# A nanobody against Golgi-associated plant pathogenesis-related protein 1

The starting design was a 123-residue nanobody that used its framework as well as its three CDR loops to meet the target, an avian Golgi-associated plant pathogenesis-related protein 1. Every structure described here, and every gain, loss or neutral effect, was computed rather than measured. Residues are numbered sequentially along each chain, without an antibody numbering scheme.

Target sequence: ASKQFAEEVLKAHNDYRKKHGVPPLKLCKKLNRGAQQYAEELATTRVLKHSSESANGKCGENLAWASYDQPGKDVADRWYSEIKNYSFQNPGFSSGTGHFTAMVWKNTKKMGVGKASASDGSTFVVARYDPAGNVVNPGYYEENVLPPRK

Starting nanobody: QVQLVESGGGLVQAGGSLRLSCAASGRTDSIYATGWFRQAPGKERESVAAISFINDRTHYADSVKGRFTISRDNSKNTVYLQMNSLKPEDTAVYYCAAELIGGYGPGGYAAYWGQGTQVTVSS

Backbone model:
Amino acid sequence: ASKQFAEEVLKAHNDYRKKHGVPPLKLCKKLNRGAQQYAEELATTRVLKHSSESANGKCGENLAWASYDQPGKDVADRWYSEIKNYSFQNPGFSSGTGHFTAMVWKNTKKMGVGKASASDGSTFVVARYDPAGNVVNPGYYEENVLPPRK
Amino acid sequence: QVQLVESGGGLVQAGGSLRLSCAASGRTDSIYATGWFRQAPGKERESVAAISFINDRTHYADSVKGRFTISRDNSKNTVYLQMNSLKPEDTAVYYCAAELIGGYGPGGYAAYWGQGTQVTVSS
């Protein structure tokens, strides 16, 4: 992804993280490279699924597909919108919340962003996070997914 | 589960207009954008237009800008594609796609697709 696109995605993440009282993320060159390589793979296969790196816990990962090329803020807004499904009274993994919880995971420090276009004009965006969030062991969601401040 | 039904296709003379509809049913609260694609005989599918449900921002392929307009009616879970000044090269099967936040975990998916509606523009 372009430097500008990655910075848009980062800024939107950090604006949301501020709302939740958690420290900002920083871009990581290694995560950017990995996210970009995976985005290119997705654009070739056109099958939106998580990478083996994410499945093995080596990084957190958010994925997005769109029929068009979208601004980085729009991508972050779509992922964050899953907050509507999340219960702060019953913290934990729940279907349709994982993009939001990954974005605001307190202990995540770094992110990377990749974007690739498929030949039909659609685009795939990959965000990666280190340390990985969405750890389902007891207590982790309570500690890492804080309600919005004020 | 999301189900999509396209309608409004047909035969029209060059210069004419058609309005396509994409009606969604099922878990429609999971849709974050709807896009239109088209596929002409012997060609690969291409994106045409899309509307984001988060901010109502619209997007168009260069080949249709100024001629096609995408819109939606939130109350009816329906997205429309108004196609004006049609040309023979707009002839294709038009598909709508309900665009979801990609799944978290194994087996995530990008969109649900309709069956398509044929648009034929005669010269």

The nanobody's F37, E99, A110, A111 and W113 gathered around W65, on a strand of the target, while its A50 and H59 lay against Y68 in the following loop. Salt bridges joined binder R45 to target D120 and binder R57 to target D74. The middle of CDR3 reached the target's H50 and H99.

## The CDR3 loop

Introduced into the binder, L100E gave a predicted affinity that was compromised. The leucine had only grazed the target's W65 and R78, and the glutamate made no lasting contact. Binder S47 gained packing on target G121, but binder E99 and I101 lost theirs on target S67 and E82, respectively. The leucine may have helped to position its neighbors.

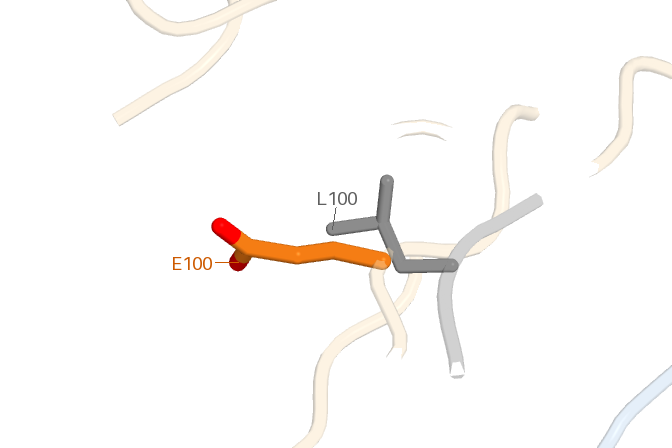
L100E, with no target residue near enough to draw; in the close-ups, the old side chain is gray, the new one orange and target residues blue. The close-ups each come from a single predicted structure, whose polar contacts are dashed; the description keeps to bonds found in a majority of the models.

Predicted binding to the target under L100P was impaired. Proline kept only a faint touch on the target's R78. So small a change in contacts explained little, but both replacements were consistent with leucine supporting the shape of the loop. L100 stayed.

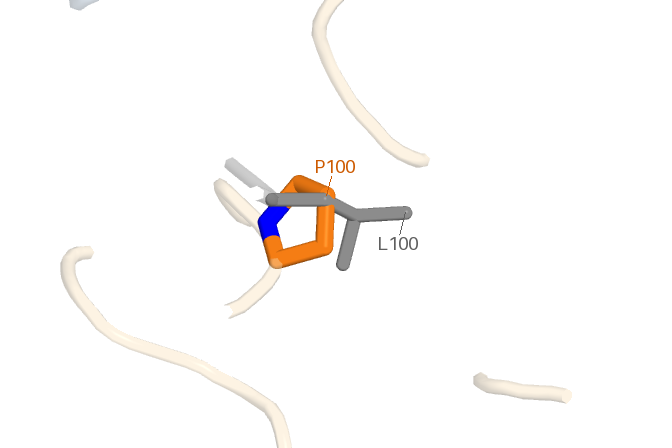
L100P, with no target residue close enough to be shown.

According to the prediction, G108S made the binder worse at holding the target. Glycine had brushed the target's L48 and K49, whereas serine brushed only L48. Glycine allows backbone angles that other residues resist, and the loop may have needed that freedom. The starting design remained the best design so far.

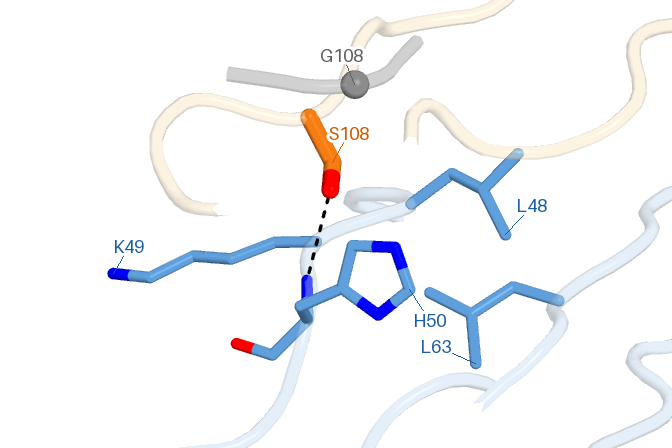
G108S beside target residues L48, K49, H50 and L63.

## Around the target's Y68, R78 and W65

Binding after S52V, in CDR2, was predicted to be stronger. Serine had scarcely reached the target's Y68, but valine packed against it, and binder Y104 gained contact with target L48. Binder I54 and I101 lost their packing on target R78, and binder N55 its hydrogen bond to target D74. A compact nonpolar group against the tyrosine ring apparently outweighed those losses. S52V was carried forward.

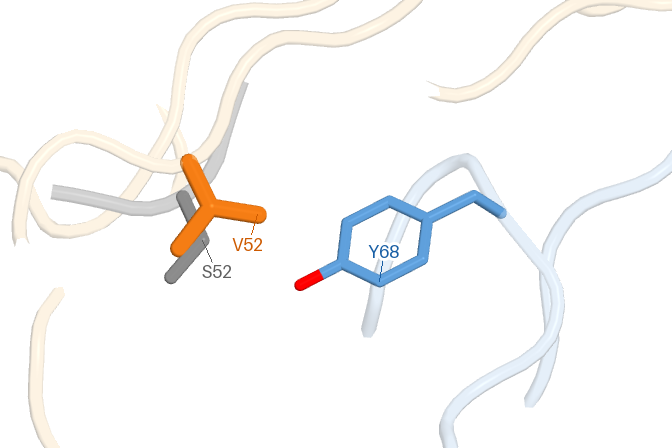
S52V next to the target's Y68.

Introduced into CDR1, Y32V gave a sharply compromised predicted affinity. The tyrosine had lain against R78, on a target helix, which valine hardly reached. The binder shifted: its E99 formed a salt bridge with R78 and its I101 packed on target R78 and H99, but E99 lost its packing on target S67 and L100 its backbone hydrogen bond to R78. An aromatic ring offers arginine a broad face, which a short branched side chain probably could not replace. Y32 was kept.

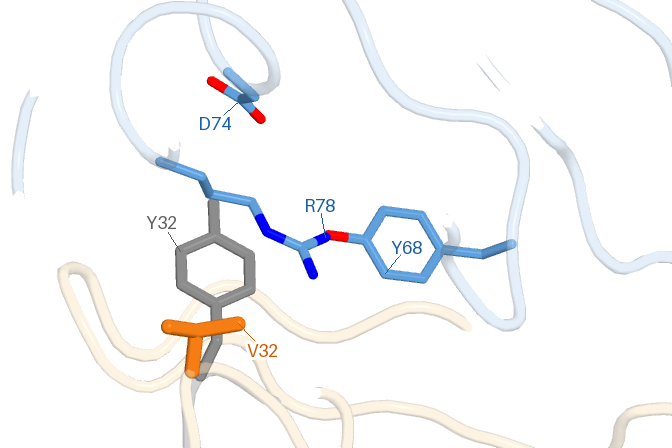
Y32V with target residues Y68, D74 and R78.

Modelled binding under A50S, in CDR2, was severely impaired. Alanine's packing on target Y68 gave way to a hydrogen bond from serine to target S67. Binder E99 again traded its packing on S67 for a salt bridge with target R78. The new polar contacts seemed poor compensation for a methyl group against the ring, and the mutation was dropped.

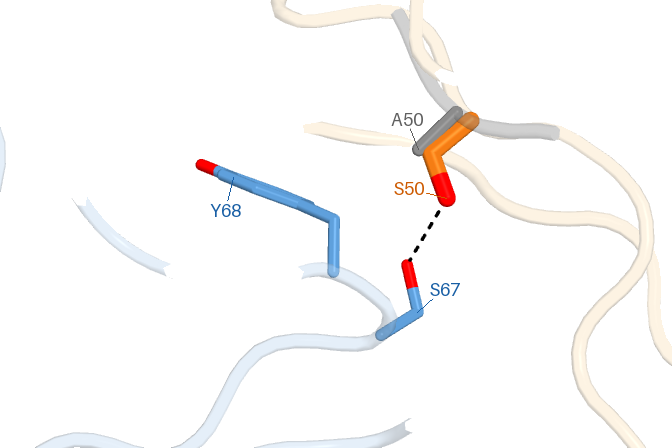
A50S near the target's S67 and Y68.

According to the prediction, A111V, in CDR3, made the binder much worse at holding the target. Both residues packed on target W65, and the backbone of binder G102 even gained a hydrogen bond to target W79. The contacts did not account for the loss, although a branched side chain may have crowded the site. Alanine was retained.

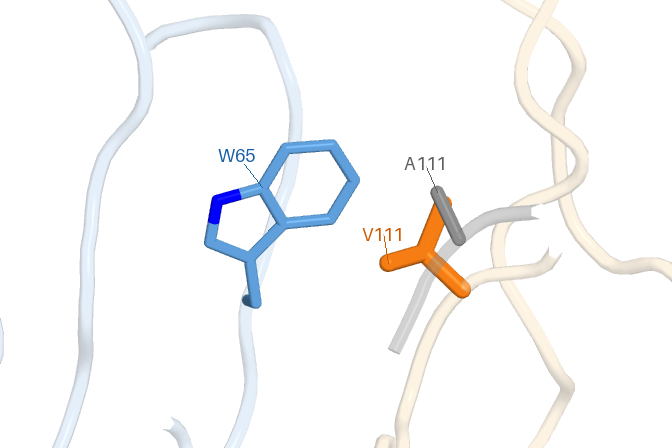
A111V beside the target's W65.

Binding after H59I, in CDR2, was expected to be far weaker. Isoleucine packed on target Y68 as histidine had, and binder W113 gained packing on target W65. These contacts gave no clear reason, though the flat, polar imidazole may simply have suited the spot better. The best design so far still carried S52V alone.

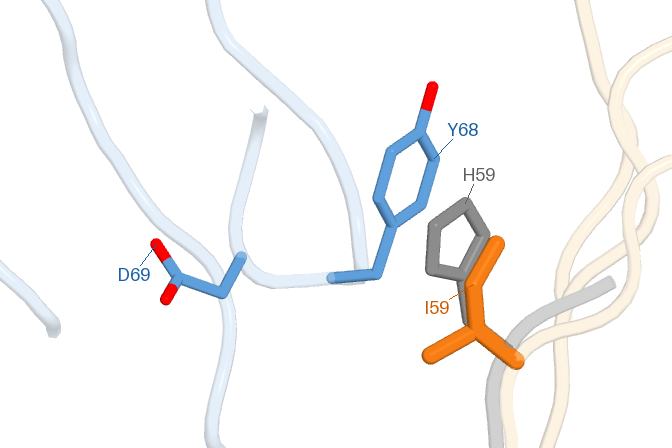
H59I with the target's Y68 and D69.

## Along the target's W65–Y68 stretch

Introduced into CDR3, E99H gave a predicted affinity that was essentially conserved. Glutamate had packed on the target's W65, A66 and S67 and hydrogen-bonded to both the backbone and side chain of S67. Histidine kept all of this except the packing on S67, while binder A110 gained contact with target L48. A negative charge therefore seemed dispensable in this design. With no clear advantage to the change, E99 stayed.

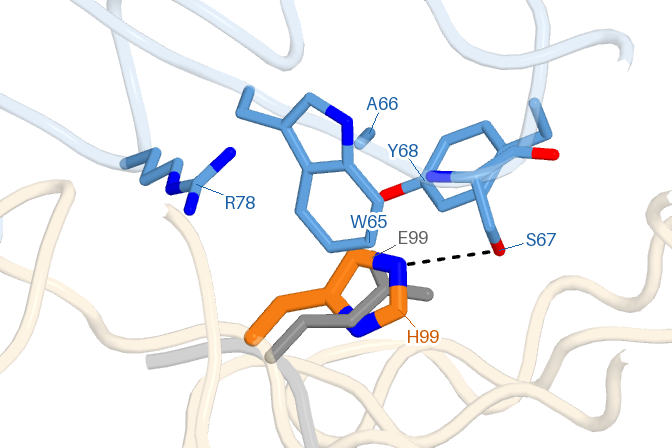
E99H among target residues W65, A66, S67, Y68 and R78.

Predicted binding under E99Y was greatly impaired. The complex could not be modelled with confidence, so no contacts could be assigned to the tyrosine. Since histidine had been tolerated, the longer, bulkier side chain may have been unable to fit while preserving the bonds to target S67. It was not adopted.

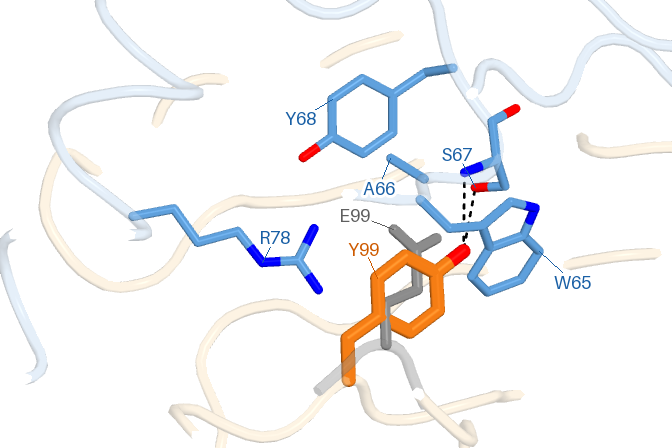
E99Y with the target's W65–Y68 stretch and R78.

According to the prediction, V52L left the binder far worse at holding the target. Leucine still packed on target Y68, and no other contact changed. Taken with the serine result, this suggested a narrow requirement of size and shape, with valine reaching the ring and leucine perhaps overfilling the space. V52 remained.

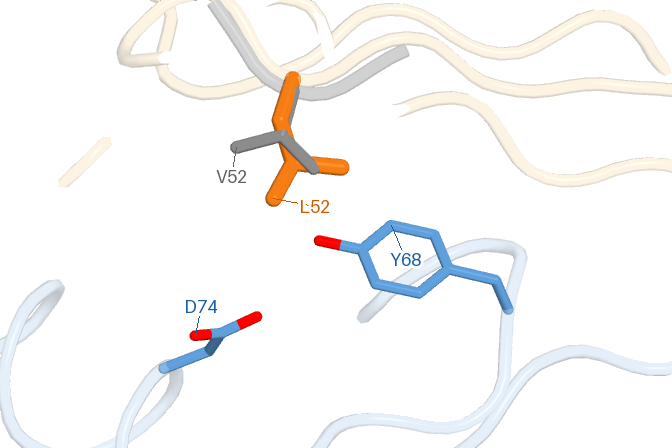
V52L near the target's Y68 and D74.

Binding after G35Y, in CDR1, was computed to be weaker. Glycine had been at the edge of contact with target S67, whereas tyrosine packed on both W65 and S67, and the binder moved. Its D29 gained a salt bridge with target K84, its S47 a hydrogen bond to S67, and its I54 packing on target D77. However, binder F37 came off W65 and S67, and binder E44 lost its hydrogen bond to target S119. The new ring appeared to displace existing framework contacts, and glycine was kept.

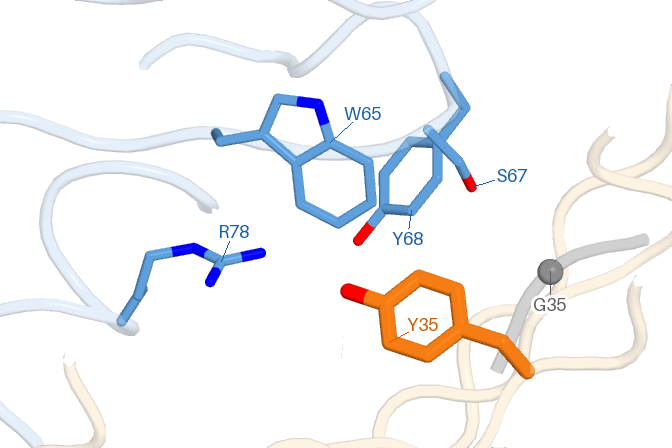
G35Y with target residues W65, S67, Y68 and R78.

Introduced into the same loop, A33F gave an improved predicted affinity. Alanine had just brushed target Y68, while phenylalanine lay along W65, A66, S67 and Y68. Binder E99 gave up its packing on A66 and its hydrogen bonds to S67, forming a salt bridge with target R78 instead. Binder S47 gained packing on S67, and the backbone of binder G102 bonded to target E82. The same salt bridge had appeared with Y32V and A50S, so the ring's broad nonpolar contact was the likelier source of the gain. A33F joined S52V in the best design so far.

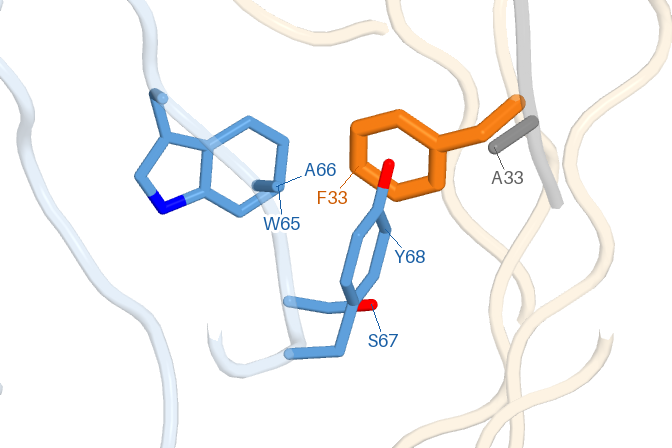
A33F alongside the target's W65, A66, S67 and Y68.

## Across the target's R78, W65 and H50

Predicted binding under Y32F was impaired. Phenylalanine packed on target R78 just as tyrosine had, so the contacts left the loss unexplained. Together with Y32V, the result suggested that both the ring and its hydroxyl mattered. Tyrosine stayed.

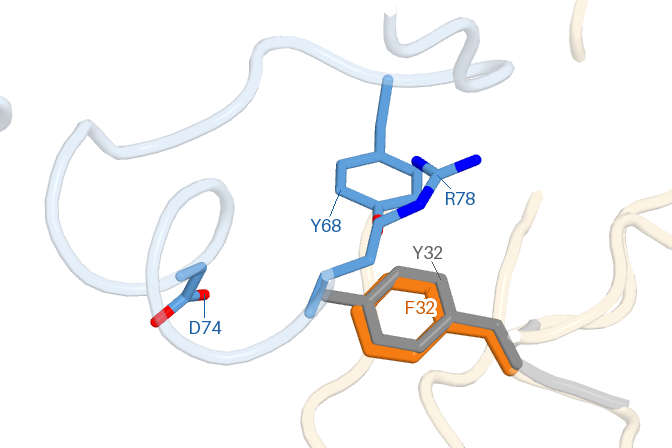
Y32F near target residues Y68, D74 and R78.

According to the prediction, A97V, at the base of CDR3, made the binder better at holding the target. Alanine had made no stable contact, but valine reached target W65. Binder S47 also gained packing on target G121, and binder Y104 on target H99. The two added methyl groups probably filled a gap beside the indole ring. A97V was carried forward.

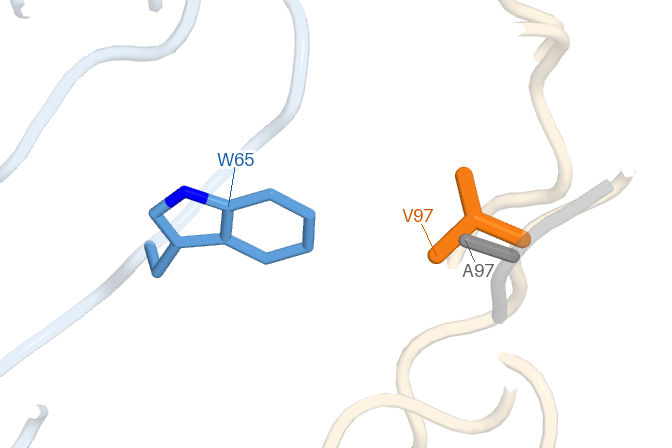
A97V next to the target's W65.

Binding after Y104G, in CDR3, was predicted to be about the same. The tyrosine had packed on the target's L48, H50, L63 and H99 and hydrogen-bonded to both histidines. Glycine kept none of these contacts, and binder G102 lost its backbone bond to target E82. The contacts could not explain this tolerance, which suggested that a well-connected side chain need not contribute much overall. Y104 was retained.

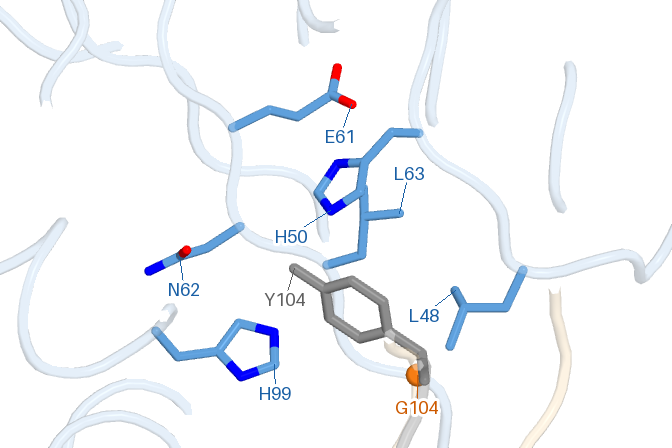
Y104G with target residues L48, H50, E61, N62, L63 and H99.

## What the target asks of a binder

The best design overall was A33F/S52V/A97V. It was predicted to bind far better than the starting nanobody, and its interface was modelled with confidence.

Final nanobody: QVQLVESGGGLVQAGGSLRLSCAASGRTDSIYFTGWFRQAPGKERESVAAIVFINDRTHYADSVKGRFTISRDNSKNTVYLQMNSLKPEDTAVYYCVAELIGGYGPGGYAAYWGQGTQVTVSS

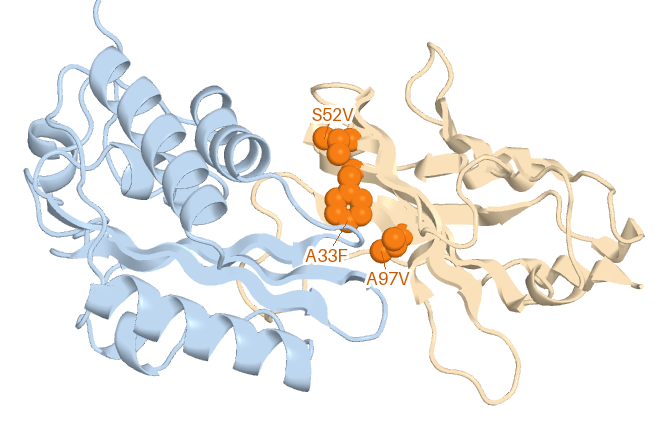
The whole final complex, with the target pale blue, the binder pale orange and the side chains that differ from the start as orange spheres.

The predictions favored closely fitted nonpolar packing on the target's W65–Y68 stretch. In the binder, that meant phenylalanine at 33 along the stretch, valine at 52 against Y68 and valine at 97 against W65, each replacing a small residue that had made little or no contact. They also favored keeping the binder's A50 and H59 on Y68, A111 on W65 and Y32 on R78, along with L100 and G108 in CDR3. Binder F37, S47 and the salt bridges from R45 and R57 persisted in the final model but were never mutated. Position 99 accepted glutamate or histidine before F33 was added, and Y104 appeared dispensable.

The predictions disfavored extra bulk where space seemed limited, as with the binder's G35Y, V52L, E99Y and A111V. They also went against a hydroxyl at binder position 50 and the loss of the ring or hydroxyl at 32. On this surface, the size and shape of a side chain appeared to matter more than the number of contacts it made.